# A minibinder against a DUF5405 domain-containing protein

We start with an 86-residue helical minibinder that rests its first and fifth helices against our target, a DUF5405 domain-containing protein. Every structure and outcome here is computed, and none is measured.

Target: MKVPLGSDYYVRKVPHNYVLFVELRDEKTGELAITKKGSISEKIVGYYGNTELLASGLRANLIDARVETVETVRELINVIEETSKEVTDMVTGLEARLID

Starting design: MSKQEFLNKLLKEVIRIKKSGKPEKEALEDLKEAVADIVKDDEDLRKLVEDVIDTGTKEKSLAIALVKAMGDDTQPVVNAIEIIFQ

The two are predicted to dock like this:
């Protein structure tokens, strides 16, 4: 089942892995991109064997997207710290959600 | 220019070059060129950079060496660079 994490990310649990997806947006409109078949355009970010690795992969992907506009070392450190807290919140309780 | 100003400029170039997606050898050369431009008018920084610029064989290791050359209190910046390259 699709479990949303926020920031256009969601996860599916398959045997042995969490599969992390990101839903894509049209750069011009900011709206979710729709495929020819009417579904939301998305891509697989990665496959992770446990929630710790999932959090690490999600953090790396978010940081990569967020550093584009960073101008200073202080801003970079802030992005890293804020993203790390957000990722912790996004994956907290995920295993319990997937059980039920 | 101050060491803090150098670090801010270096960071911007590291991010720009990483986003360009170039092969490692080209990224390394781009970083060397960017750093030379940053320090071109500052004799003291230019000499510091010259001592370091040829110690790196990869973009990540050169960026870290340049950060460490700016002082003992740069470990948070080193840590941030390492996270960018993970």
């Amino acid at each position: 089942m699709k479990v949303p994490l926020g920031s256009d990310y969601y996860v599916r649990k398959v045997p042995h892995n969490y599969v992390l997806f990101v839903e894509l947006r049209d750069e011009k409109t900011g709206e979710l991109a729709i495929t020819k078949k009417g579904s939301i355009s998305e891509k697989i970010v990665g496959y992770y064997g446990n929630t710790e690795l999932l959090a690490s992969g999600l953090r790396a992907n978010l940081i990569d997207a967020r550093v584009e506009t960073v101008e200073t070392v202080r801003e970079l450190i802030n992005v890293i710290e804020e993203t790390s807290k957000e990722v912790t919140d996004m994956v907290t309780g995920l295993e319990a959600r997937l059980i039920d | 220019m101050s060491k803090q100003e150098f670090l801010n400029k270096l960071l911007k170039e590291v991010i720009r070059i990483k986003k360009s997606g170039k092969p490692e050898k080209e990224a390394l050369e781009d970083l060397k060129e960017a750093v030379a431009d940053i320090v071109k008018d500052d004799e003291d920084l230019r000499k510091l950079v010259e001592d370091v610029i040829d110690t790196g064989t990869k973009e990540k290791s050169l960026a870290i060496a340049l950060v460490k050359a700016m002082g003992d209190d740069t470990q948070p910046v080193v840590n941030a660079i390492e996270i960018i390259f993970q």

On binder helix 1, Asn8 hydrogen-bonds to the backbone of target Val73. Binder Leu11 lies against target Thr72, Val73 and Leu76, and binder Ile15 against target Val67 and Val70. The binder's Lys12, Lys18 and Lys19 form salt bridges with target Glu71, Asp64 and Glu68, respectively. From helix 5, Val77 meets target Val73, Ala80 and Ile84 meet target Leu76, and Ile83 reaches target Arg59 and Ile80.

## The faces of helices 1 and 5

Our first step is L11N, which on its own appears to strongly disfavor predicted binding. Leucine covers target Val73 and Leu76, whereas the asparagine variant has no reliable placement. A polar amide is probably a poor partner for those hydrophobic side chains, and the start remains the running best.

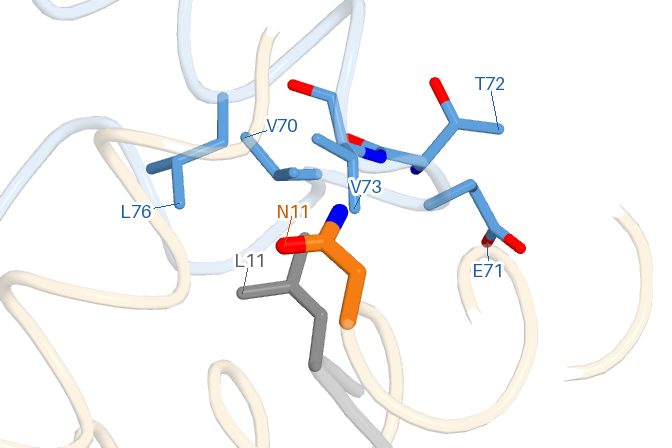
L11N laid onto the earlier pose, old side chain gray and new orange, with target Val70, Glu71, Thr72, Val73 and Leu76 in blue. Throughout, dashed lines are the polar contacts of just the one model drawn; only those that persist from model to model count as bonds in the text.

Next comes I15W+P76W, predicted to be far looser than the running best. Binder Ile15 fits against target valines, and binder Pro76 just brushes target Ile77. With both tryptophans, no convincing pose emerges. Their bulk may hold the surfaces apart, though either could be responsible.

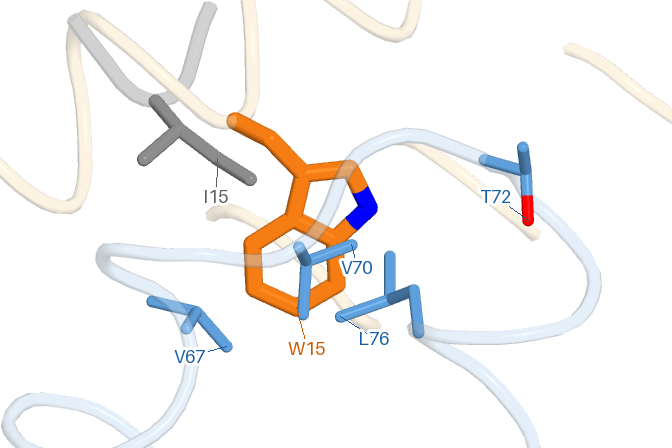
I15W on the earlier pose, with target Val67, Val70, Thr72 and Leu76.

With L7V+K12E, the design is expected to bind much less readily. Binder Leu7 only grazes target Val73, while K12E turns the salt-bridge partner of target Glu71 into a like charge. Repulsion is plausible, but the new pose is uncertain and neither mutation is isolated.

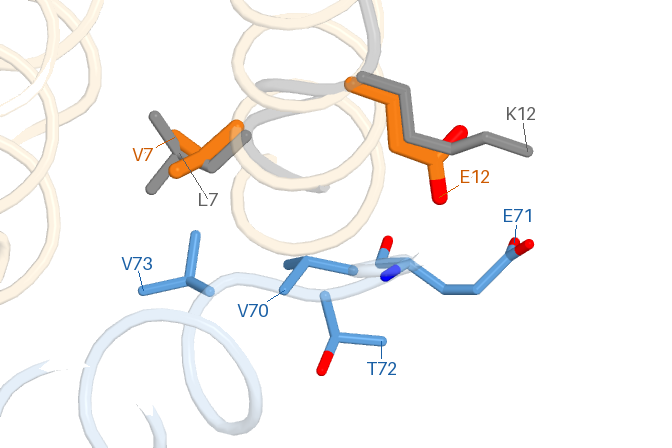
L7V+K12E on the earlier pose, with target Val70, Glu71, Thr72 and Val73.

If L7R+A80Y is tested, it should come out far behind the running best. Binder Ala80 sits against target Leu76, where a tyrosine ring may not fit, and arginine brings charge near target Val73. Without a dependable pose, both explanations stay open.

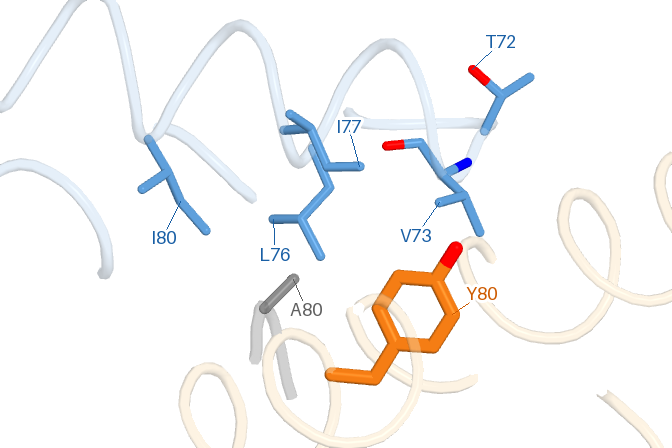
A80Y on the earlier pose, with target Val73, Leu76, Ile77 and Ile80.

Taken together, K25E+A80I appears to sharply weaken predicted binding. Again the binder finds no clear placement. Its Lys25 has no steady target partner, so suspicion falls on the branched isoleucine, which may crowd target Leu76.

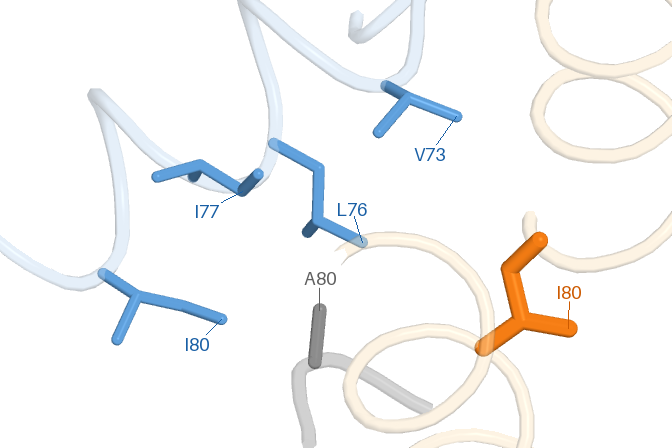
A80I on the earlier pose, with target Val73, Leu76, Ile77 and Ile80.

## Around target Val73

Now consider G21K+V77I, predicted to be tighter than the running best. Binder position 21, in a loop, makes no lasting target contact before or after. Binder Ile77 meets target Val73 as valine does, and its extra carbon may improve the fit, though the pair shares the credit. We carry both mutations forward.

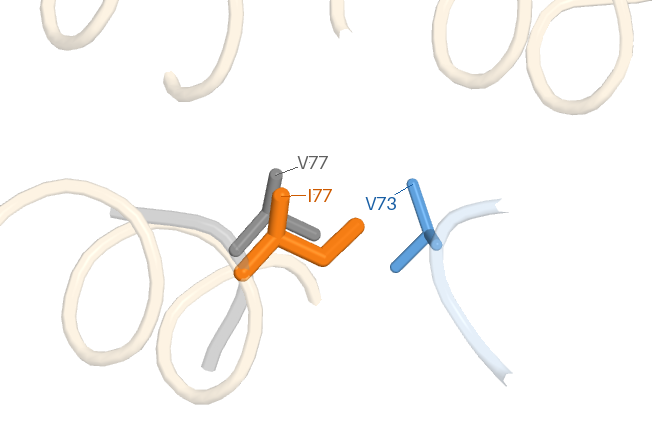
V77I beside target Val73.

Add N8L, and the design is expected to bind far more readily. Asparagine's backbone hydrogen bond gives way to leucine packing across target Glu71, Thr72, Val73 and Leu76. Covering this partly hydrophobic patch is probably worth more than the lost bond.

The pose also shifts. Binder Lys12 trades packing against target Glu71 for a hydrogen bond to the backbone of target Val70. Binder Ile15 gains target Ile63 and Asp64, while binder Leu11 lets go of target Thr72 and Val73. N8L joins the running best.

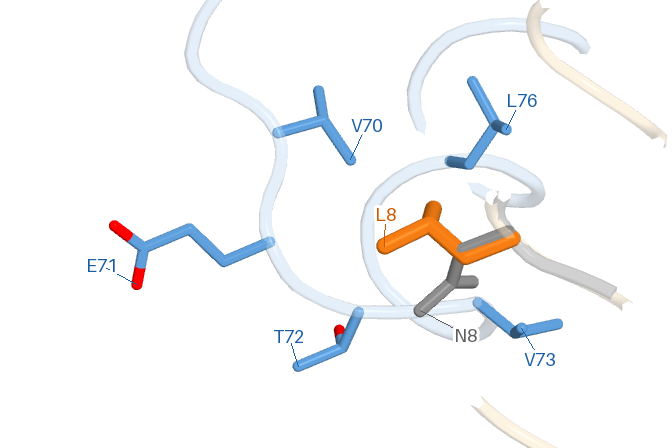
N8L, with the old binder laid onto the new pose, beside target Val70, Glu71, Thr72, Val73 and Leu76.

## The rim and the supporting helices

In a test, R16K+Q75E should come out level with the running best. Arginine and lysine at binder position 16 are both positive and both merely skim target Asp64, while position 75 has no steady partner. Binder Ile15 loses target Leu76 at no evident cost. We keep neither mutation.

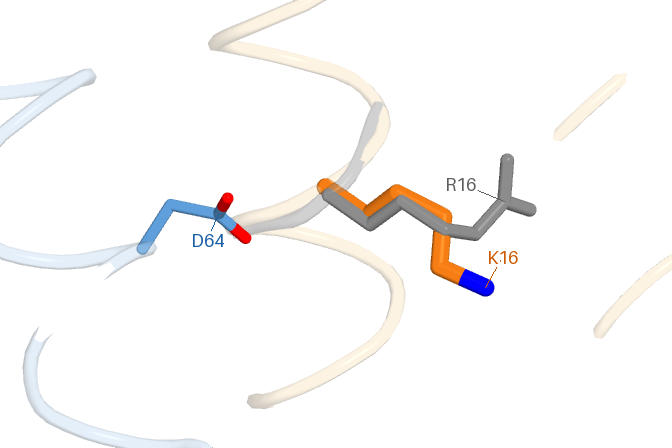
R16K beside target Asp64.

As a pair, L7Q+P76I appears to strongly disfavor modelled binding. Glutamine grazes target Val73 much as leucine does, and isoleucine meets target Ile77 more fully than proline, so the contacts don't explain the loss. Perhaps Leu7 or Pro76 helps shape the binder itself, and both stay.

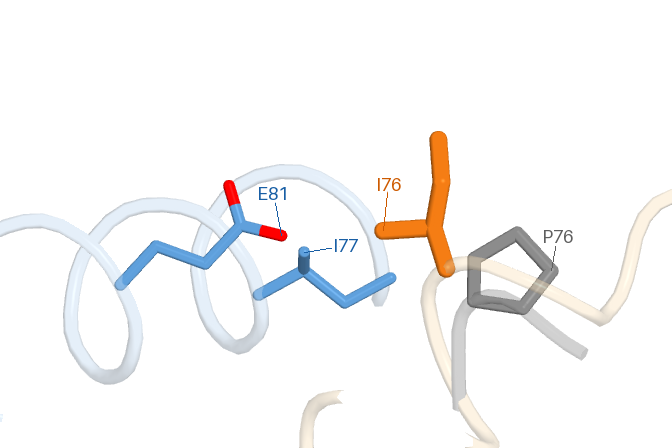
P76I with target Ile77 and Glu81.

The next step, I38L, is probably indistinguishable from the running best in predicted binding. It exchanges similar hydrophobic side chains on binder helix 2, neither engaging the target, and we leave it behind.

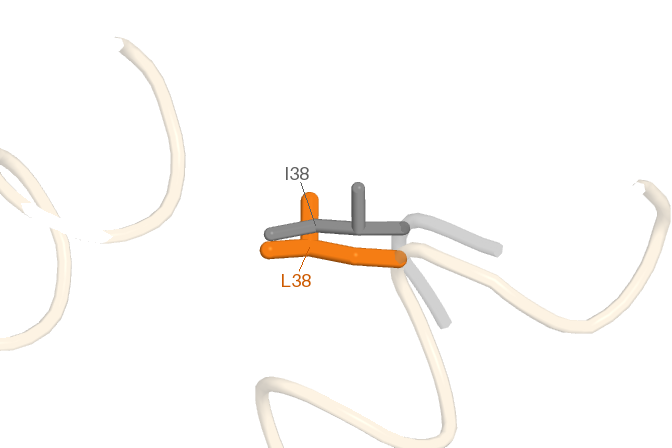
I38L, with no target residue close enough to draw.

With D30E, the design is expected to bind as before. This helix 2 side chain grows longer, keeps its charge and still has no steady hold on the target. Binder Asp30 stays.

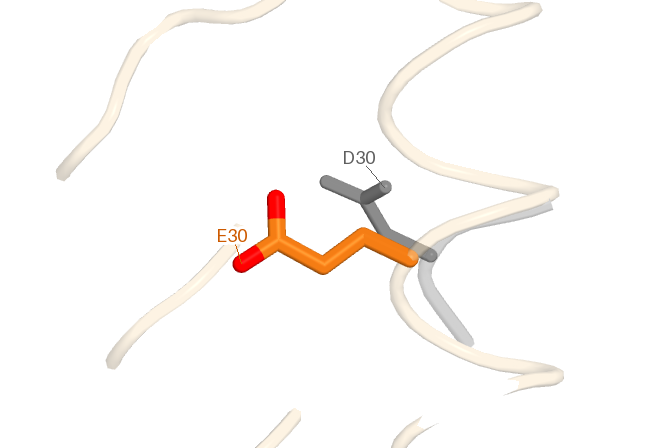
D30E, with no target residue in range.

## From target Ile63 to Ile80, and the scaffold behind

Put I15D+I83W to the test, and it should fall far behind the running best. Binder Ile15 now lies against target Ile63, Asp64, Val67 and Leu76, and binder Ile83 against target Ile80 and Glu81. The variant has no trustworthy pose. Aspartate would put a negative charge among hydrophobic groups and beside another acid, although tryptophan's bulk may also hurt.

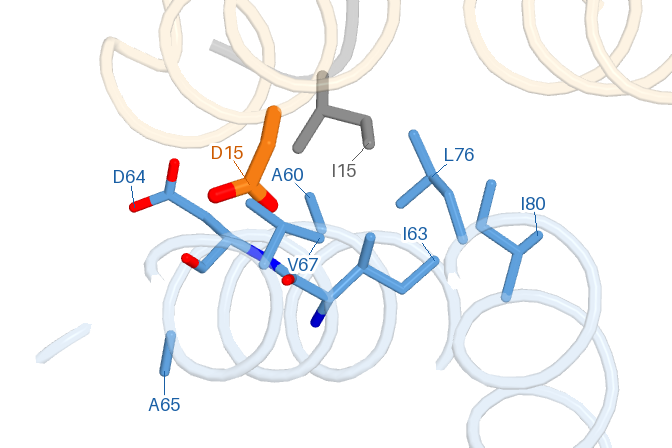
I15D on the earlier pose, with target residues including Ile63, Asp64, Val67 and Leu76.

By itself, V78I appears neutral for predicted binding. Although it adjoins binder Ile77, position 78 makes no regular target contact with either side chain, which may be why the extra carbon goes unnoticed. We retain valine.

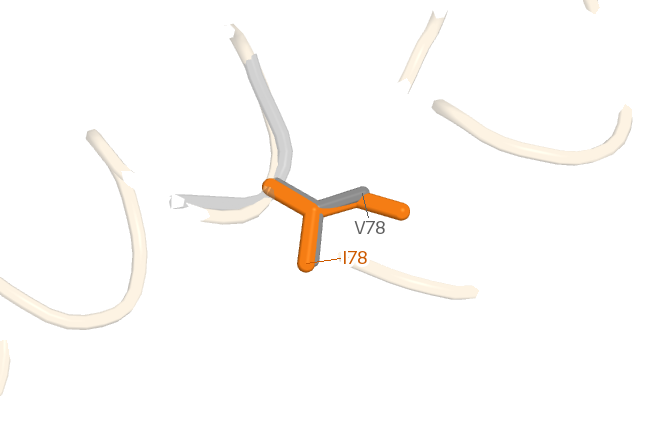
V78I, with no target residue near enough to show.

For K58D, the prediction is about the same as for the running best. This reverses a charge in a binder loop, but neither residue has a stable target partner to attract or repel. Lysine stays.

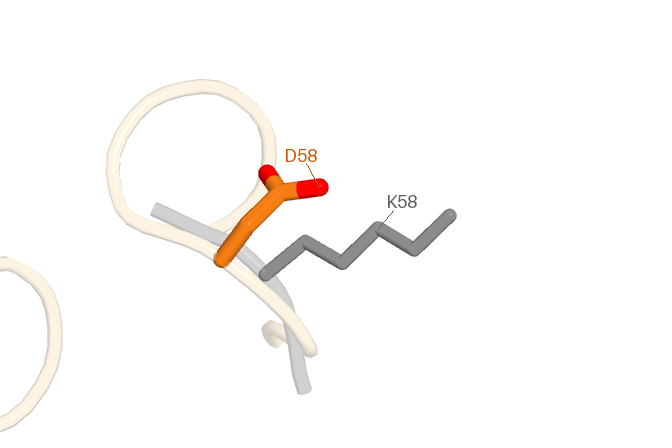
K58D, with no target residue within drawing distance.

With K19R+A80L, we expect the design to bind much less readily. Arginine preserves lysine's salt bridge to target Asp64 but loses its packing against target Asn61. Binder Ala80 now touches target Ile80, and leucine adds target Leu76 and Ile77, while binder Gln86 gains packing against target Arg59. However, binder Leu8 loses target Val73, and binder Ile15 loses target Leu76. The larger residue on helix 5 may be levering helix 1 away. We drop the pair.

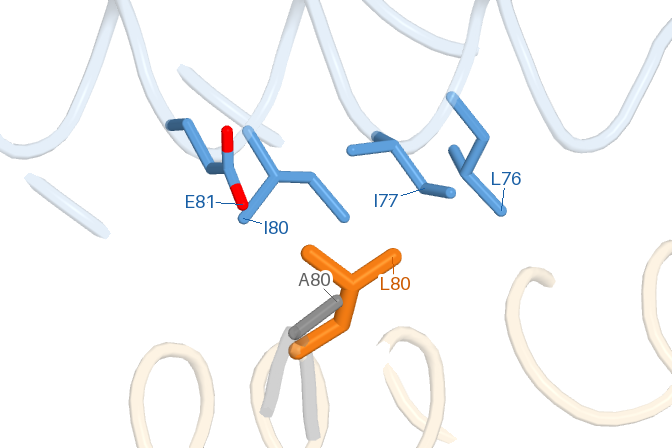
A80L with target Leu76, Ile77, Ile80 and Glu81.

If V52I is tested, it should finish even with the running best. On binder helix 3, neither side chain keeps contact with the target, and we stay with valine.

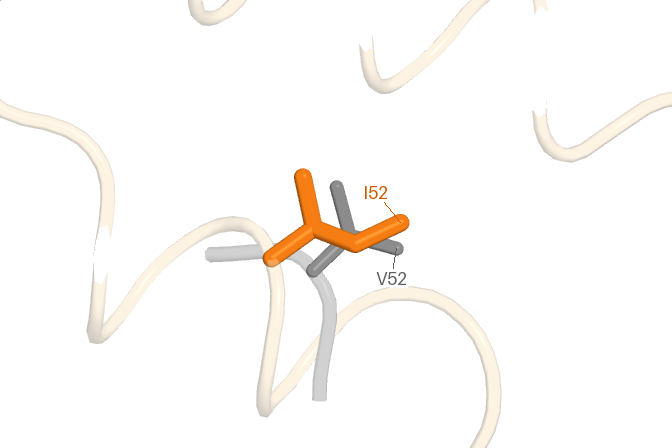
V52I, with no target residue close enough to include.

In combination, Q4K+A80L appears to greatly weaken computed binding. Where binder Gln4 only brushes target Val73, lysine hydrogen-bonds to the backbone of target Val70 and Glu71 and lies along Glu71 through Val73. Binder Leu80 adds target Ile63 to Ile80. Yet binder Leu8 loses target Thr72 and Val73, and binder Ile15 again loses target Leu76.

Both A80L steps thus part binder Leu8 from target Val73. That suggests crowding at binder position 80, although A80L is never tried alone. The running best stands.

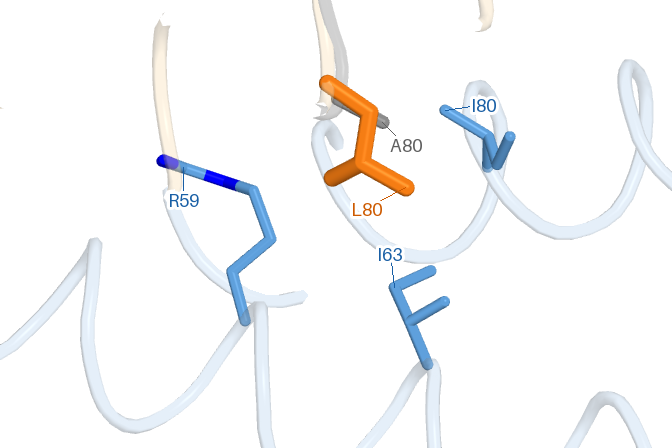
A80L, with the old binder laid onto the new pose, beside target Arg59, Ile63 and Ile80.

Turning to L48Q, predicted binding probably matches the running best. This helix 3 position becomes polar, with no persistent target contact either way, and the mutation is not kept.

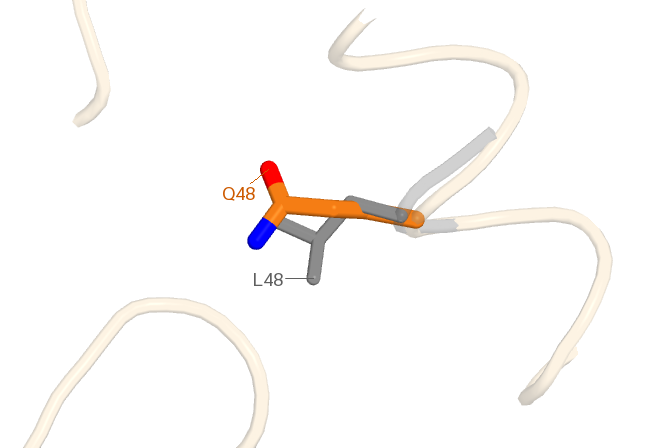
L48Q, with no target residue near enough to draw.

With I15V, the design should bind much as before. Valine keeps target Ile63 and Asp64 but no longer reaches Val67 or Leu76. A smaller hydrophobic residue seems sufficient here, though with no gain we keep isoleucine.

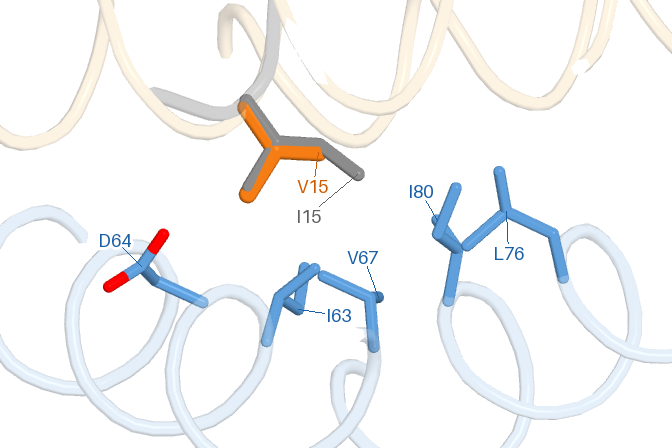
I15V with target Ile63, Asp64, Val67, Leu76 and Ile80.

## The whole interface

The best design overall is G21K+V77I+N8L, predicted to bind far better than the start.

Final design: MSKQEFLLKLLKEVIRIKKSKKPEKEALEDLKEAVADIVKDDEDLRKLVEDVIDTGTKEKSLAIALVKAMGDDTQPIVNAIEIIFQ

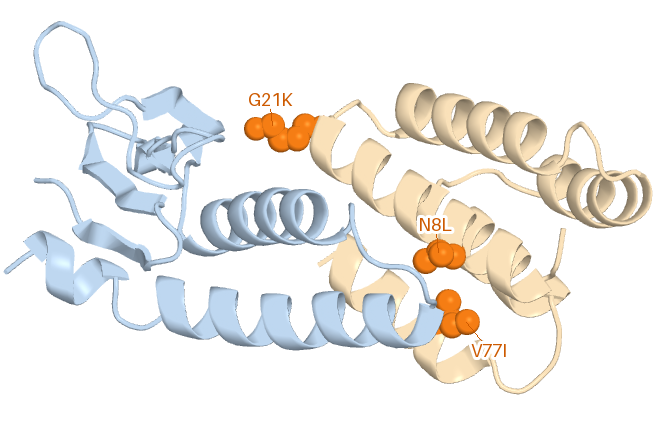
The final complex, target pale blue and binder pale orange, with side chains that differ from the start as orange spheres.

So what does this target want? The predictions favor aliphatic side chains along its hydrophobic surface of Ile63, Val67, Val73, Leu76 and Ile80. Leucine at binder position 8 is the clearest gain, alongside a retained Leu11 and either isoleucine or valine at 15. Helix 5 contributes Ile77, a small Ala80, Ile83 and Ile84. Polar contacts frame that core: binder Lys12 with the backbone of target Val70, binder Lys19 with target Asp64, and binder Gln86 with target Ser56 and Arg59.

The predictions argue against a polar residue like asparagine at binder position 11. From paired mutations only, they also caution against enlarging positions 80 or 83, placing acids at 12 or 15 or tryptophan at 15, and replacing Leu7 or Pro76. Single mutations away from the interface change little. Above all, the predictions favor a snug fit of both helices over extra contacts that come at the expense of binder Leu8's packing.